# Substitutions in a nanobody designed against a glutaredoxin-like protein

The binder covers a patch of helix and adjoining loops on a glutaredoxin-like protein from Actinomycetota. Proline, phenylalanine, alanine and methionine form a nonpolar stretch there, bordered by charged and polar side chains. All structures and outcomes described here are computed predictions, and none is an experimental measurement.

Target: MAANEIEFYWRPGCPFCAMLRDDVERSGLPFTDVNIWEEPEAAARVRSVADGNETVPTVFVGEHALVNPSIGELTALVRAEAPELLPGN

Starting nanobody: QVQLVEYGGGSVQAGGYLRLSCVASGSISSILVEGWYRQAPGKERELVASIFSTGRTVYADSVKGRFTISRDNAKNTVYLQMNSLKPEDTAVYYCAAYTSYDINPAYWGQGTQVTVSS

The two are predicted to dock like this:
């Protein structure tokens, strides 16, 4: 099985993405960026979890998806499903 | 329906300052985010700064520390204070508003030219 990771799906010019990115960076959670305008398969993945829309930000923790979450919602999912990713373990 | 009108563009020398205004009218209670985008000749339009209905602000890395976005709710006006202007800030500046989490803003202003000469 692949190790869990946090993937941050975003696109240029998205203020909602900029806001959540700031929160995630401040939280110390590790993440990788995926620009849905540069990767067509990434846009399709977002559509599969966002009722057919390319709603961003969308965050994956492993295969679990959150559409436009708060930092609190993201942290709660990480604690439940991938606690090894929490800062200061 | 929302109308956005920009004011305050112009020409300044490098190191100067300008303040842009964006006046909103119409169904403004539906606005989630207002912001400024800019487009230089031959380039894609880029986000400069946004202010959320909660008062939260975000900035492009290229303008952090130099530009400040603010809102006067009594006047339904969003401001962009632009300090320490550089020639690379030369662009048409557009006010924009989101009324949902859609990919693009629902409303745009007509744009105002900012020119920074060295």
């Amino acid at each position: 099985m692949a190790a869990n990771e946090i993937e941050f799906y975003w696109r240029p010019g998205c203020p909602f993405c900029a806001m959540l990115r700031d929160d995630v960076e401040r939280s110390g959670l590790p993440f990788t960026d995926v620009n849905i305008w540069e990767e067509p398969e990434a846009a399709a993945r977002v559509r599969s979890v966002a009722d057919g829309n390319e709603t961003v930000p969308t965050v994956f923790v492993g295969e679990h998806a959150l559409v436009n979450p708060s930092i609190g919602e993201l942290t709660a999912l990480v604690r439940a499903e991938a606690p090894e990713l929490l800062p200061g373990n | 329906q929302v109308q956005l009108v920009e004011y305050g563009g112009g020409s300044v020398q490098a190191g100067g300052y300008l303040r842009l205004s964006c006046v909103a009218s119409g169904s403004i209670s539906s606005i989630l985010v207002e912001g400024w985008y800019r487009q230089a000749p031959g380039k894609e339009r880029e986000l400069v700064a946004s202010i959320f209905s909660t008062g939260r602000t975000v900035y492009a890395d290229s303008v952090k520390g130099r530009f400040t976005i603010s809102r006067d709710n009594a006047k339904n006006t969003v401001y962009l204070q632009m300090n320490s202007l550089k020639p690379e800030d030369t662009a048409v500046y557009y006010c924009a508003a989101y009324t949902s989490y859609d990919i693009n803003p629902a409303y745009w202003g007509q744009g105002t030219q900012v020119t920074v000469s060295s």

Numbering is sequential along each chain and follows no antibody scheme. The nanobody meets the target through its three variable loops (CDR1 to CDR3) and two framework residues, Tyr37 and Leu47. Each trial modifies the template, meaning the best design so far, and is compared with it. Substitutions are always in the binder, and target residues are identified as such.

## Proline in place of Ala106

Ala106, in CDR3, has no steady contact with the target. With proline there, predicted affinity increases, and the variant becomes the template. Proline makes no steady contact either, and binder Tyr98 loses a hydrogen bond to target Arg11. The contacts do not explain the gain, although proline may usefully stiffen the loop.

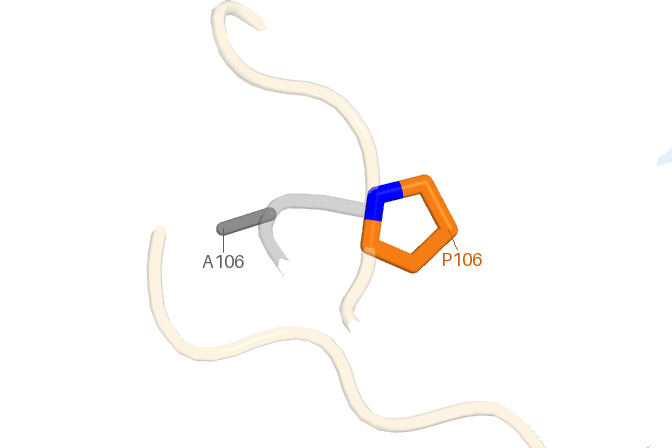
Proline in place of Ala106, with the old side chain gray and the new one orange; target residues, blue in the close-ups, are too distant to appear here. Only one of the repeated predictions is pictured each time, with dashes for its possible hydrogen bonds; the description keeps to bonds found in a majority of the models.

## Leucine in place of Tyr101

Tyr101, in CDR3, rests against target Phe16 and Asn68 and forms a hydrogen bond with the latter. The leucine variant is a better predicted binder and is carried forward. Leucine gives up the hydrogen bond but touches both residues and adds target Thr55, suggesting that a compact nonpolar side chain fits this spot better.

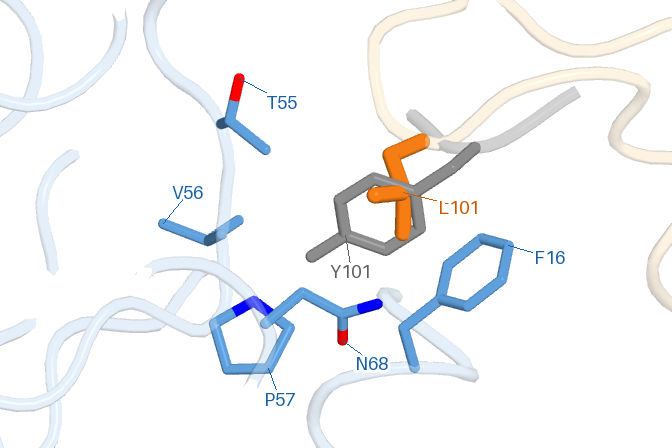
Leucine in place of Tyr101, with target Phe16, Thr55 and Asn68.

## Arginine in place of Asp102

Asp102, in CDR3, lies against target Asn53 and Thr55, with a hydrogen bond to the threonine. The predicted effect of arginine is negative, and the template stays. Arginine only grazes these residues, while binder Tyr98 loses target Phe16 and Leu101 loses target Asn68. The short carboxylate probably helps to seat the loop.

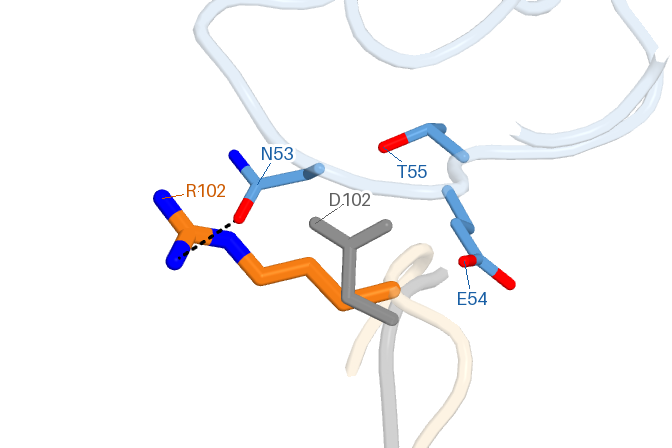
Arginine in place of Asp102, with target Asn53, Glu54 and Thr55.

## Valine in place of Phe52, phenylalanine in place of Arg56 and aspartate in place of Tyr98

In CDR2, Phe52 covers target Pro15, Phe16 and Met19, while Arg56 touches Met19 and forms salt bridges with target Asp22 and Asp23. Tyr98, in CDR3, contacts target Pro15 and Phe16 and hydrogen-bonds to the backbone of target Gly13. The triple variant is expected to be a far weaker binder and is discarded. It cannot be placed reliably on the target. Two aromatic rings and the salt-bridging charge are removed together, so their separate effects are unknown.

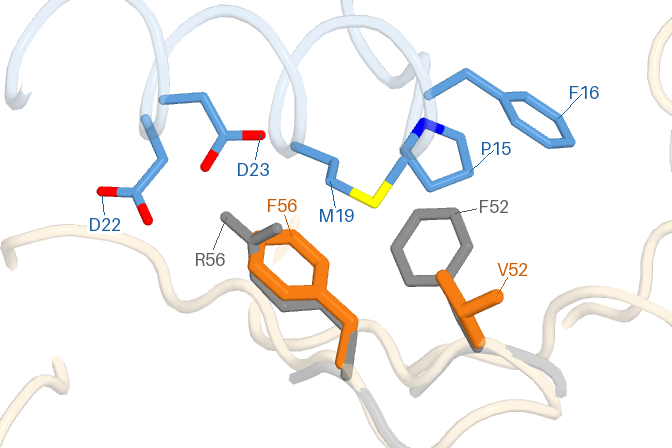
Valine in place of Phe52 and phenylalanine in place of Arg56, laid onto the template's pose, with target Pro15, Phe16, Met19, Asp22 and Asp23.

## Asparagine in place of Arg56

This trial changes only Arg56, the partner of target Met19, Asp22 and Asp23. Predicted affinity decreases, so arginine is retained. Asparagine still touches the methionine, but being short and neutral it forms no salt bridges, which probably accounts for the decline. Binder Leu47 also loses contact with target Gly13.

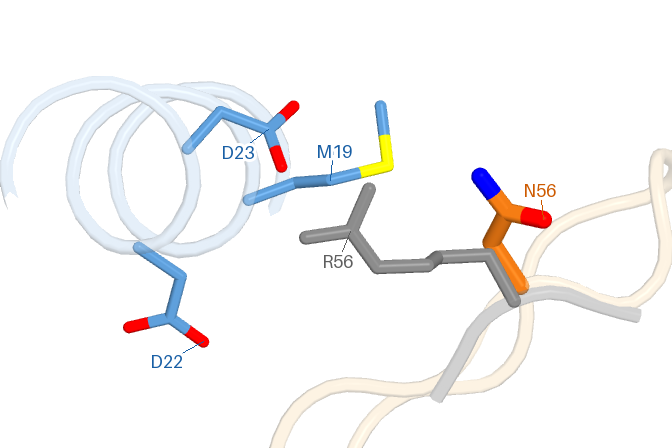
Asparagine in place of Arg56, with target Met19, Asp22 and Asp23.

## Threonine in place of Ile28, isoleucine in place of Val58 and tyrosine in place of Leu101

Ile28, in CDR1, has no steady target contact. Val58, in CDR2, touches target Ala18 and Met19, and Leu101 touches target Phe16, Thr55 and Asn68. The combination is a poorer predicted binder and is not kept. Thr28 makes no lasting contact, Ile58 adds target Asp22, and Tyr101 loses target Thr55. The result agrees with the earlier preference for leucine at 101, but the other substitutions may contribute.

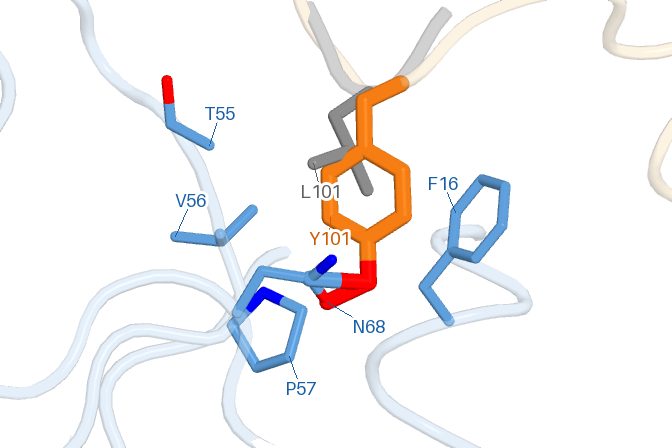
Tyrosine in place of Leu101, with target Phe16, Thr55 and Asn68.

## Arginine in place of Phe52

The ring of Phe52 spans target Pro15, Phe16 and Met19. With arginine, predicted affinity decreases sharply, and the template is unchanged. Only the methionine contact survives, while binder Leu47 loses target Gly13 and Arg56 loses target Met19. A flexible, charged side chain appears to be a poor cover for this nonpolar surface.

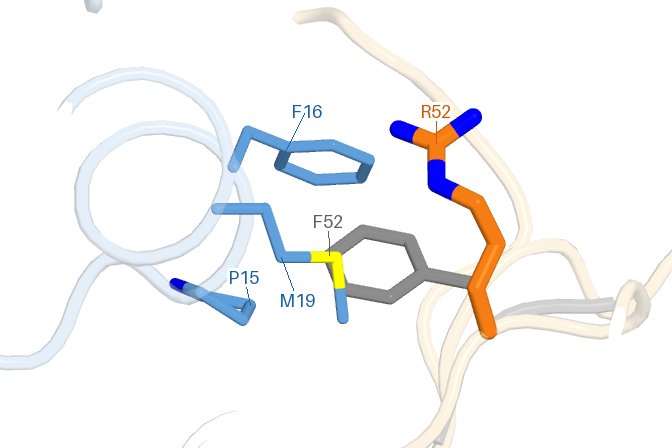
Arginine in place of Phe52, with target Pro15, Phe16 and Met19.

## Tyrosine in place of Ser50

Ser50, in CDR2, only brushes target Pro15. Tyrosine has a strongly negative predicted effect and is rejected. It contacts target Pro15 and Ala18, but binder Tyr37 and Leu47 both lose their hold on target Gly13, including the hydrogen bond from Tyr37 to its backbone. The bulky ring probably pushes the framework away from the target loop.

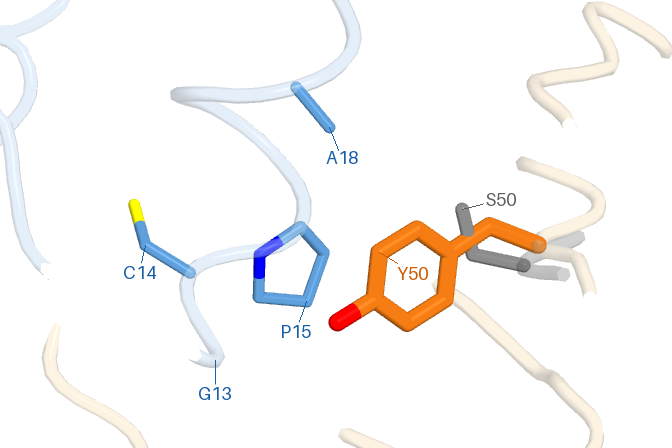
Tyrosine in place of Ser50, with target Gly13, Pro15 and Ala18.

## Isoleucine in place of Ser100

Ser100, in CDR3, makes marginal contact with target Phe16. The isoleucine variant is a much poorer predicted binder, so serine stays. Isoleucine finds no steady partner. Binder Tyr98 loses target Phe16, Leu101 loses target Asn68, and Arg56 loses its salt bridge to target Asp22. The branched side chain may distort CDR3 and shift the binder.

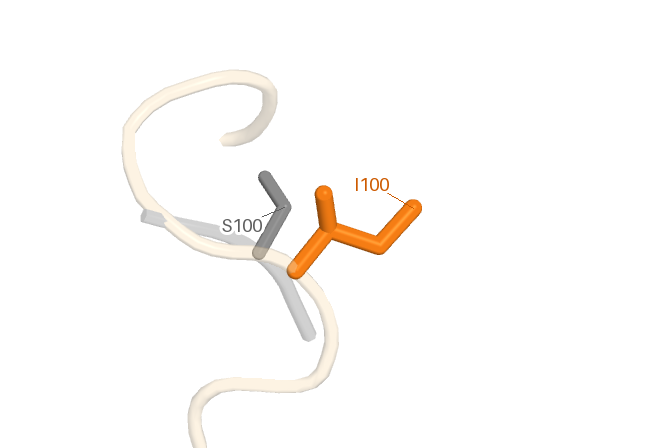
Isoleucine in place of Ser100, with no target residue near enough to be drawn.

## Proline in place of Asp102

The template's Asp102 touches target Asn53 and hydrogen-bonds to target Thr55. The proline variant is expected to be a weaker binder and is set aside. Proline contacts target Cys14 and Phe16 instead, and binder Ile103 reaches target Asn53. As with arginine, the hydrogen bond to the threonine disappears, and the new packing apparently fails to compensate.

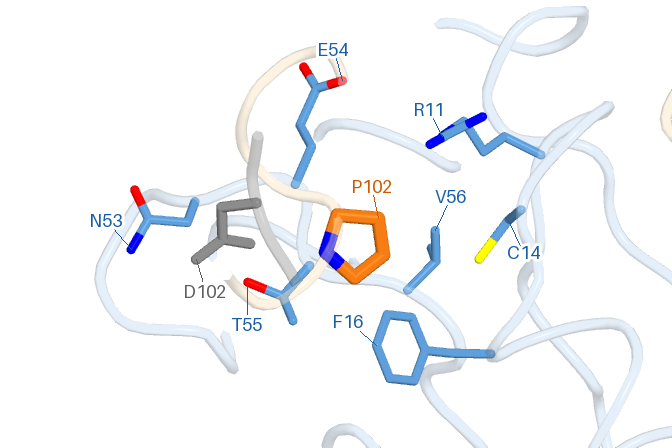
Proline in place of Asp102, with target Cys14, Phe16, Asn53 and Thr55.

## Phenylalanine in place of Tyr98

Tyr98 lies against target Pro15 and Phe16 and hydrogen-bonds to the backbone of target Gly13. Predicted affinity is essentially unchanged with phenylalanine, and the template keeps tyrosine. The new ring retains only the Pro15 contact, so the hydroxyl and its hydrogen bond seem to contribute little in this template.

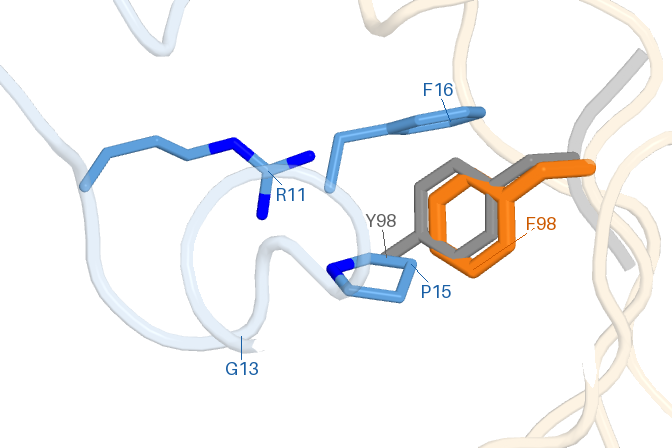
Phenylalanine in place of Tyr98, with target Gly13, Pro15 and Phe16.

## Glycine in place of Phe52, arginine in place of Leu101 and leucine in place of Ile103

Phe52 covers target Pro15, Phe16 and Met19, and Leu101 touches target Phe16, Thr55 and Asn68. Ile103, in CDR3, has no steady partner. The predicted effect is strongly negative, and none of the three is kept. Gly52 scarcely reaches target Met19, Arg101 trades target Thr55 for a hydrogen bond to Asn68, and Leu103 touches target Glu54. Losing the ring at 52 is a plausible cause, though this trial does not isolate it.

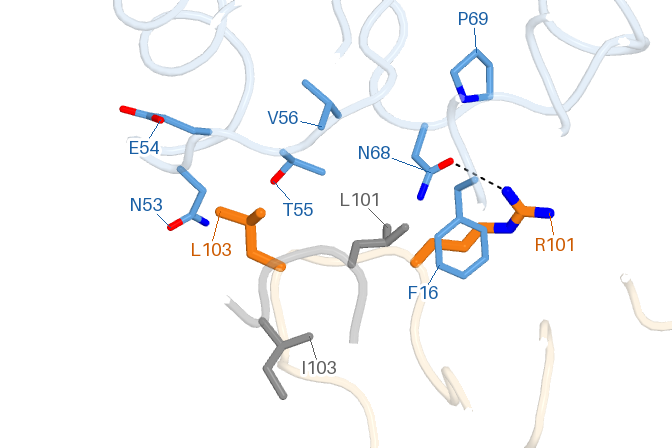
Arginine in place of Leu101 and leucine in place of Ile103, with target Phe16, Glu54, Thr55 and Asn68.

## Phenylalanine in place of Arg56

Arg56 rests on target Met19 and pairs with target Asp22 and Asp23. With phenylalanine as the sole substitution, predicted affinity decreases steeply, and the template stands. No reliable arrangement of the complex emerges. Like asparagine, phenylalanine cannot form salt bridges, and placing a bulky nonpolar ring beside two carboxylates may explain its greater cost.

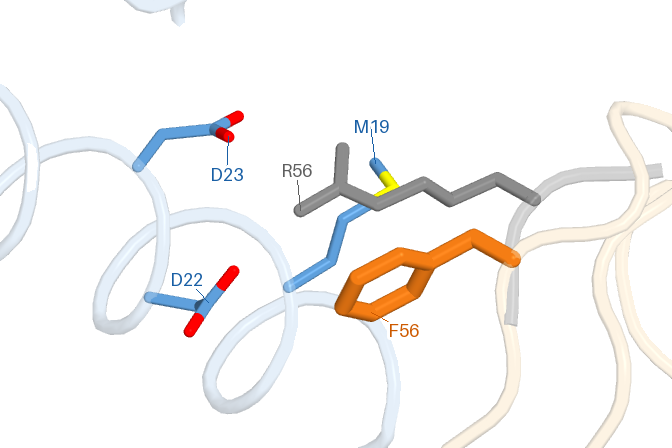
Phenylalanine in place of Arg56, with target Met19, Asp22 and Asp23.

## Methionine in place of Val58

Val58 sits against target Ala18 and Met19. The predicted effect of methionine is neutral, and valine remains. Methionine keeps target Met19 and exchanges Ala18 for Asp22, which suggests that a longer, flexible side chain is tolerated without benefit.

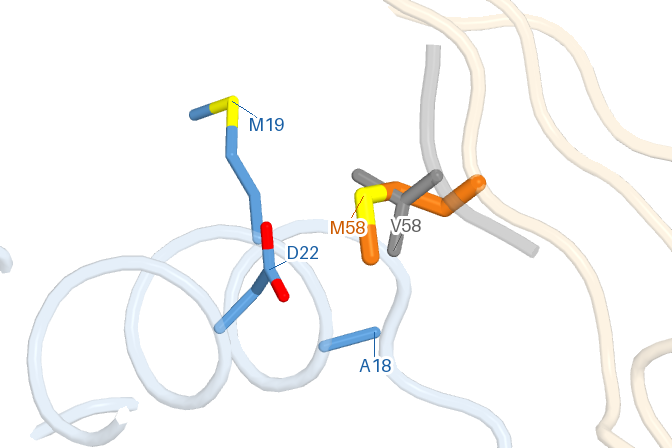
Methionine in place of Val58, with target Ala18, Met19 and Asp22.

## Tyrosine in place of Val58

The same valine, in contact with target Ala18 and Met19, is now replaced by an aromatic residue. This variant is a poorer predicted binder and is dropped. Tyrosine touches target Ala18 and Asp22 but misses Met19. Binder Arg56 loses its salt bridge to that aspartate, and Leu47 loses target Gly13. A rigid ring probably crowds a site where methionine can bend to fit.

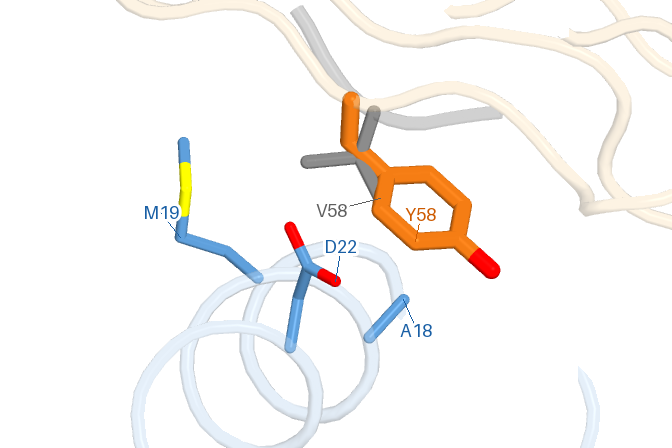
Tyrosine in place of Val58, with target Ala18, Met19 and Asp22.

## Lysine in place of Leu101

Leu101 contacts target Phe16, Thr55 and Asn68. Lysine is expected to make a weaker binder, so leucine is retained. Lysine keeps Phe16 and Asn68 and gains a backbone hydrogen bond to the asparagine, but it misses Thr55, as tyrosine and arginine do. Close nonpolar fit seems to matter more here than hydrogen bonding.

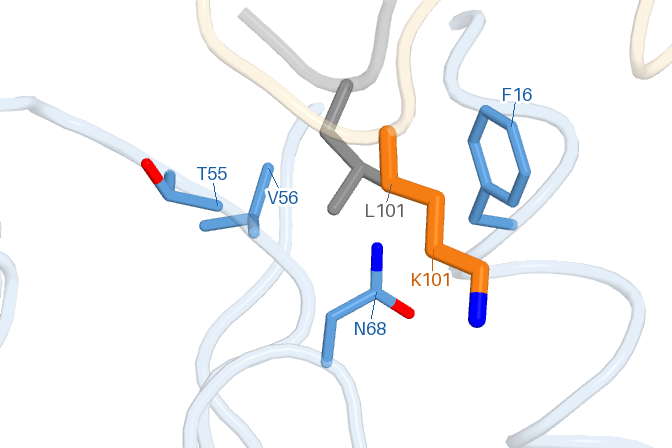
Lysine in place of Leu101, with target Phe16, Thr55 and Asn68.

## Asparagine in place of Ser53, aspartate in place of Asn104 and asparagine in place of Pro105

Binder Ser53, in CDR2, and Asn104 and Pro105, in CDR3, all lack steady target contacts. Together the substitutions have a positive predicted effect, and the variant becomes the template. Asp104 touches target Thr55 and hydrogen-bonds to it, while neither new asparagine engages the target steadily. Binder Ile103 gains target Phe16, and Leu101 loses target Phe16 and Asn68. CDR3 appears to settle differently, but the gain cannot be assigned to one substitution.

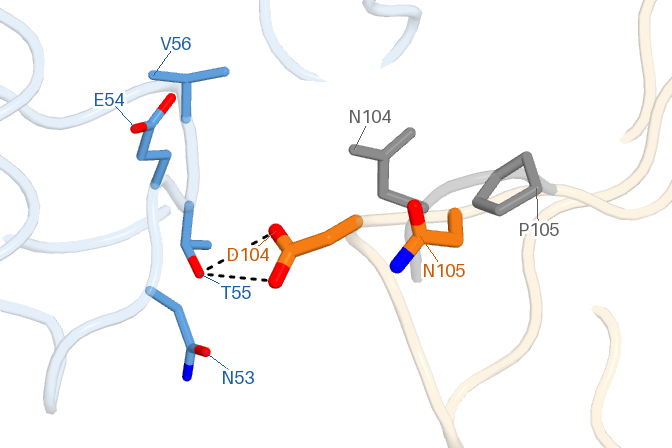
Aspartate in place of Asn104 and asparagine in place of Pro105, with the old binder laid onto the new pose, beside target Asn53, Glu54 and Thr55.

## Lysine in place of Leu32, phenylalanine in place of Tyr98 and glutamate in place of Asp104

In this template Leu32, in CDR1, touches target Phe16. Tyr98 contacts target Pro15 and Phe16 and hydrogen-bonds to target Arg11, and Asp104 hydrogen-bonds to target Thr55. The variant is expected to be a much weaker binder and is not adopted. Lys32 has no steady partner, and Phe98 keeps only target Pro15. Glu104 leaves target Thr55 for a salt bridge with Arg11, and binder Ile103 also loses the threonine. Reduced packing on target Phe16 and Thr55 may outweigh the new ion pair, though the individual effects are unresolved.

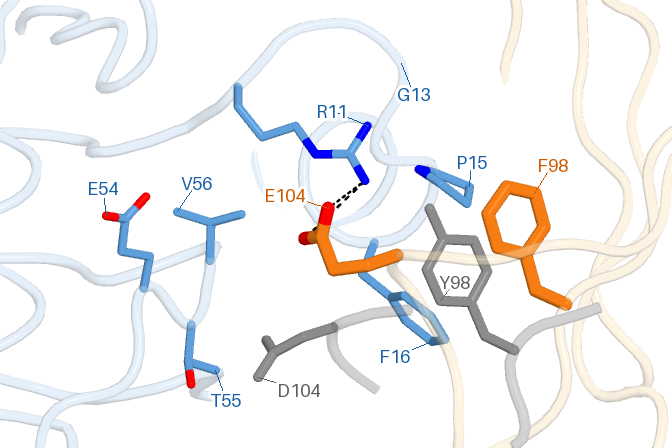
Phenylalanine in place of Tyr98 and glutamate in place of Asp104, with target Arg11, Pro15, Phe16 and Thr55.

## Glycine in place of Leu32, isoleucine in place of Val33 and asparagine in place of Asp104

In CDR1, Leu32 touches target Phe16, and Val33 touches both it and target Pro15. Asp104 holds its hydrogen bond to target Thr55. Predicted affinity decreases greatly, and the template stays. Ile33 preserves the contacts of valine, but Gly32 and Asn104 make no steady ones. Binder Leu47 loses target Pro15, and Tyr98 loses target Arg11 and Phe16. As in the preceding trial, positions 32 and 104 change together, so either or both may matter, as may the larger residue at 33.

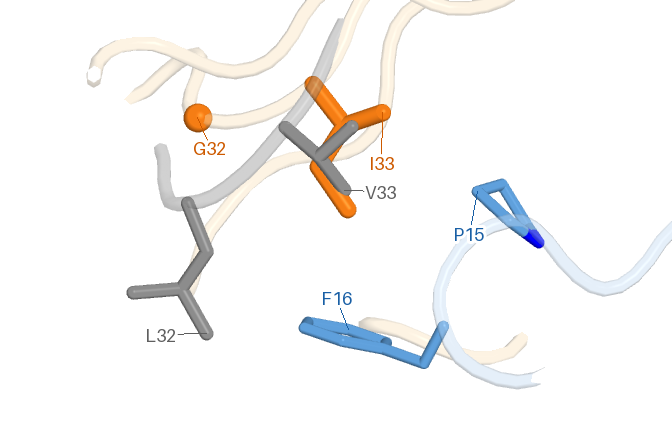
Glycine in place of Leu32 and isoleucine in place of Val33, with target Pro15 and Phe16.

## The resulting design and what the predictions favor

The best design carries Asn53, Leu101, Asp104, Asn105 and Pro106. It is a far better predicted binder than the starting nanobody, and its interface is modelled with confidence.

Final nanobody: QVQLVEYGGGSVQAGGYLRLSCVASGSISSILVEGWYRQAPGKERELVASIFNTGRTVYADSVKGRFTISRDNAKNTVYLQMNSLKPEDTAVYYCAAYTSLDIDNPYWGQGTQVTVSS

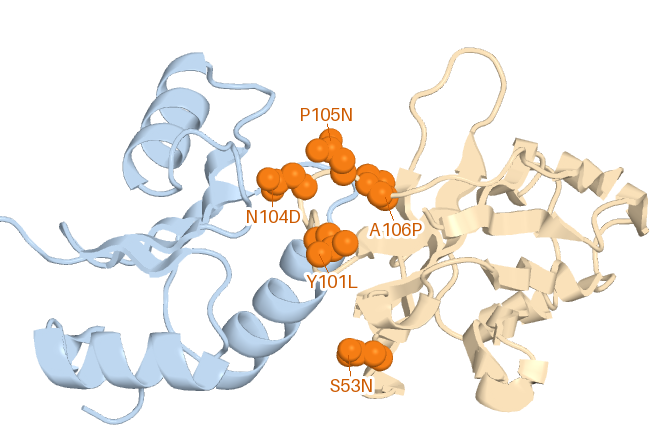
The whole final complex, with the target pale blue, the binder pale orange and the side chains that differ from the start as orange spheres.

The predictions favor nonpolar cover for target Pro15, Phe16 and Met19, supplied by the ring of binder Phe52 together with Leu32, Val33, Tyr98 and Ile103. Aliphatic side chains, valine or methionine, suit position 58. Binder Arg56 provides a long, positively charged partner for target Asp23, despite lying near target Arg26, while Tyr37 and Leu47 hold the target loop at Gly13.

In CDR3, the favored designs offer target Thr55 an aspartate, first at 102 and finally at 104. Proline is preferred to alanine at 106, and leucine to tyrosine or lysine at 101, although neither makes steady contact in the final complex.

The predictions argue against removing the charge at 56, putting arginine at 52, enlarging the serines at 50 and 100, or placing tyrosine at 58. They also disfavor new contacts that come at the expense of the existing packing around target Gly13, Pro15 and Phe16.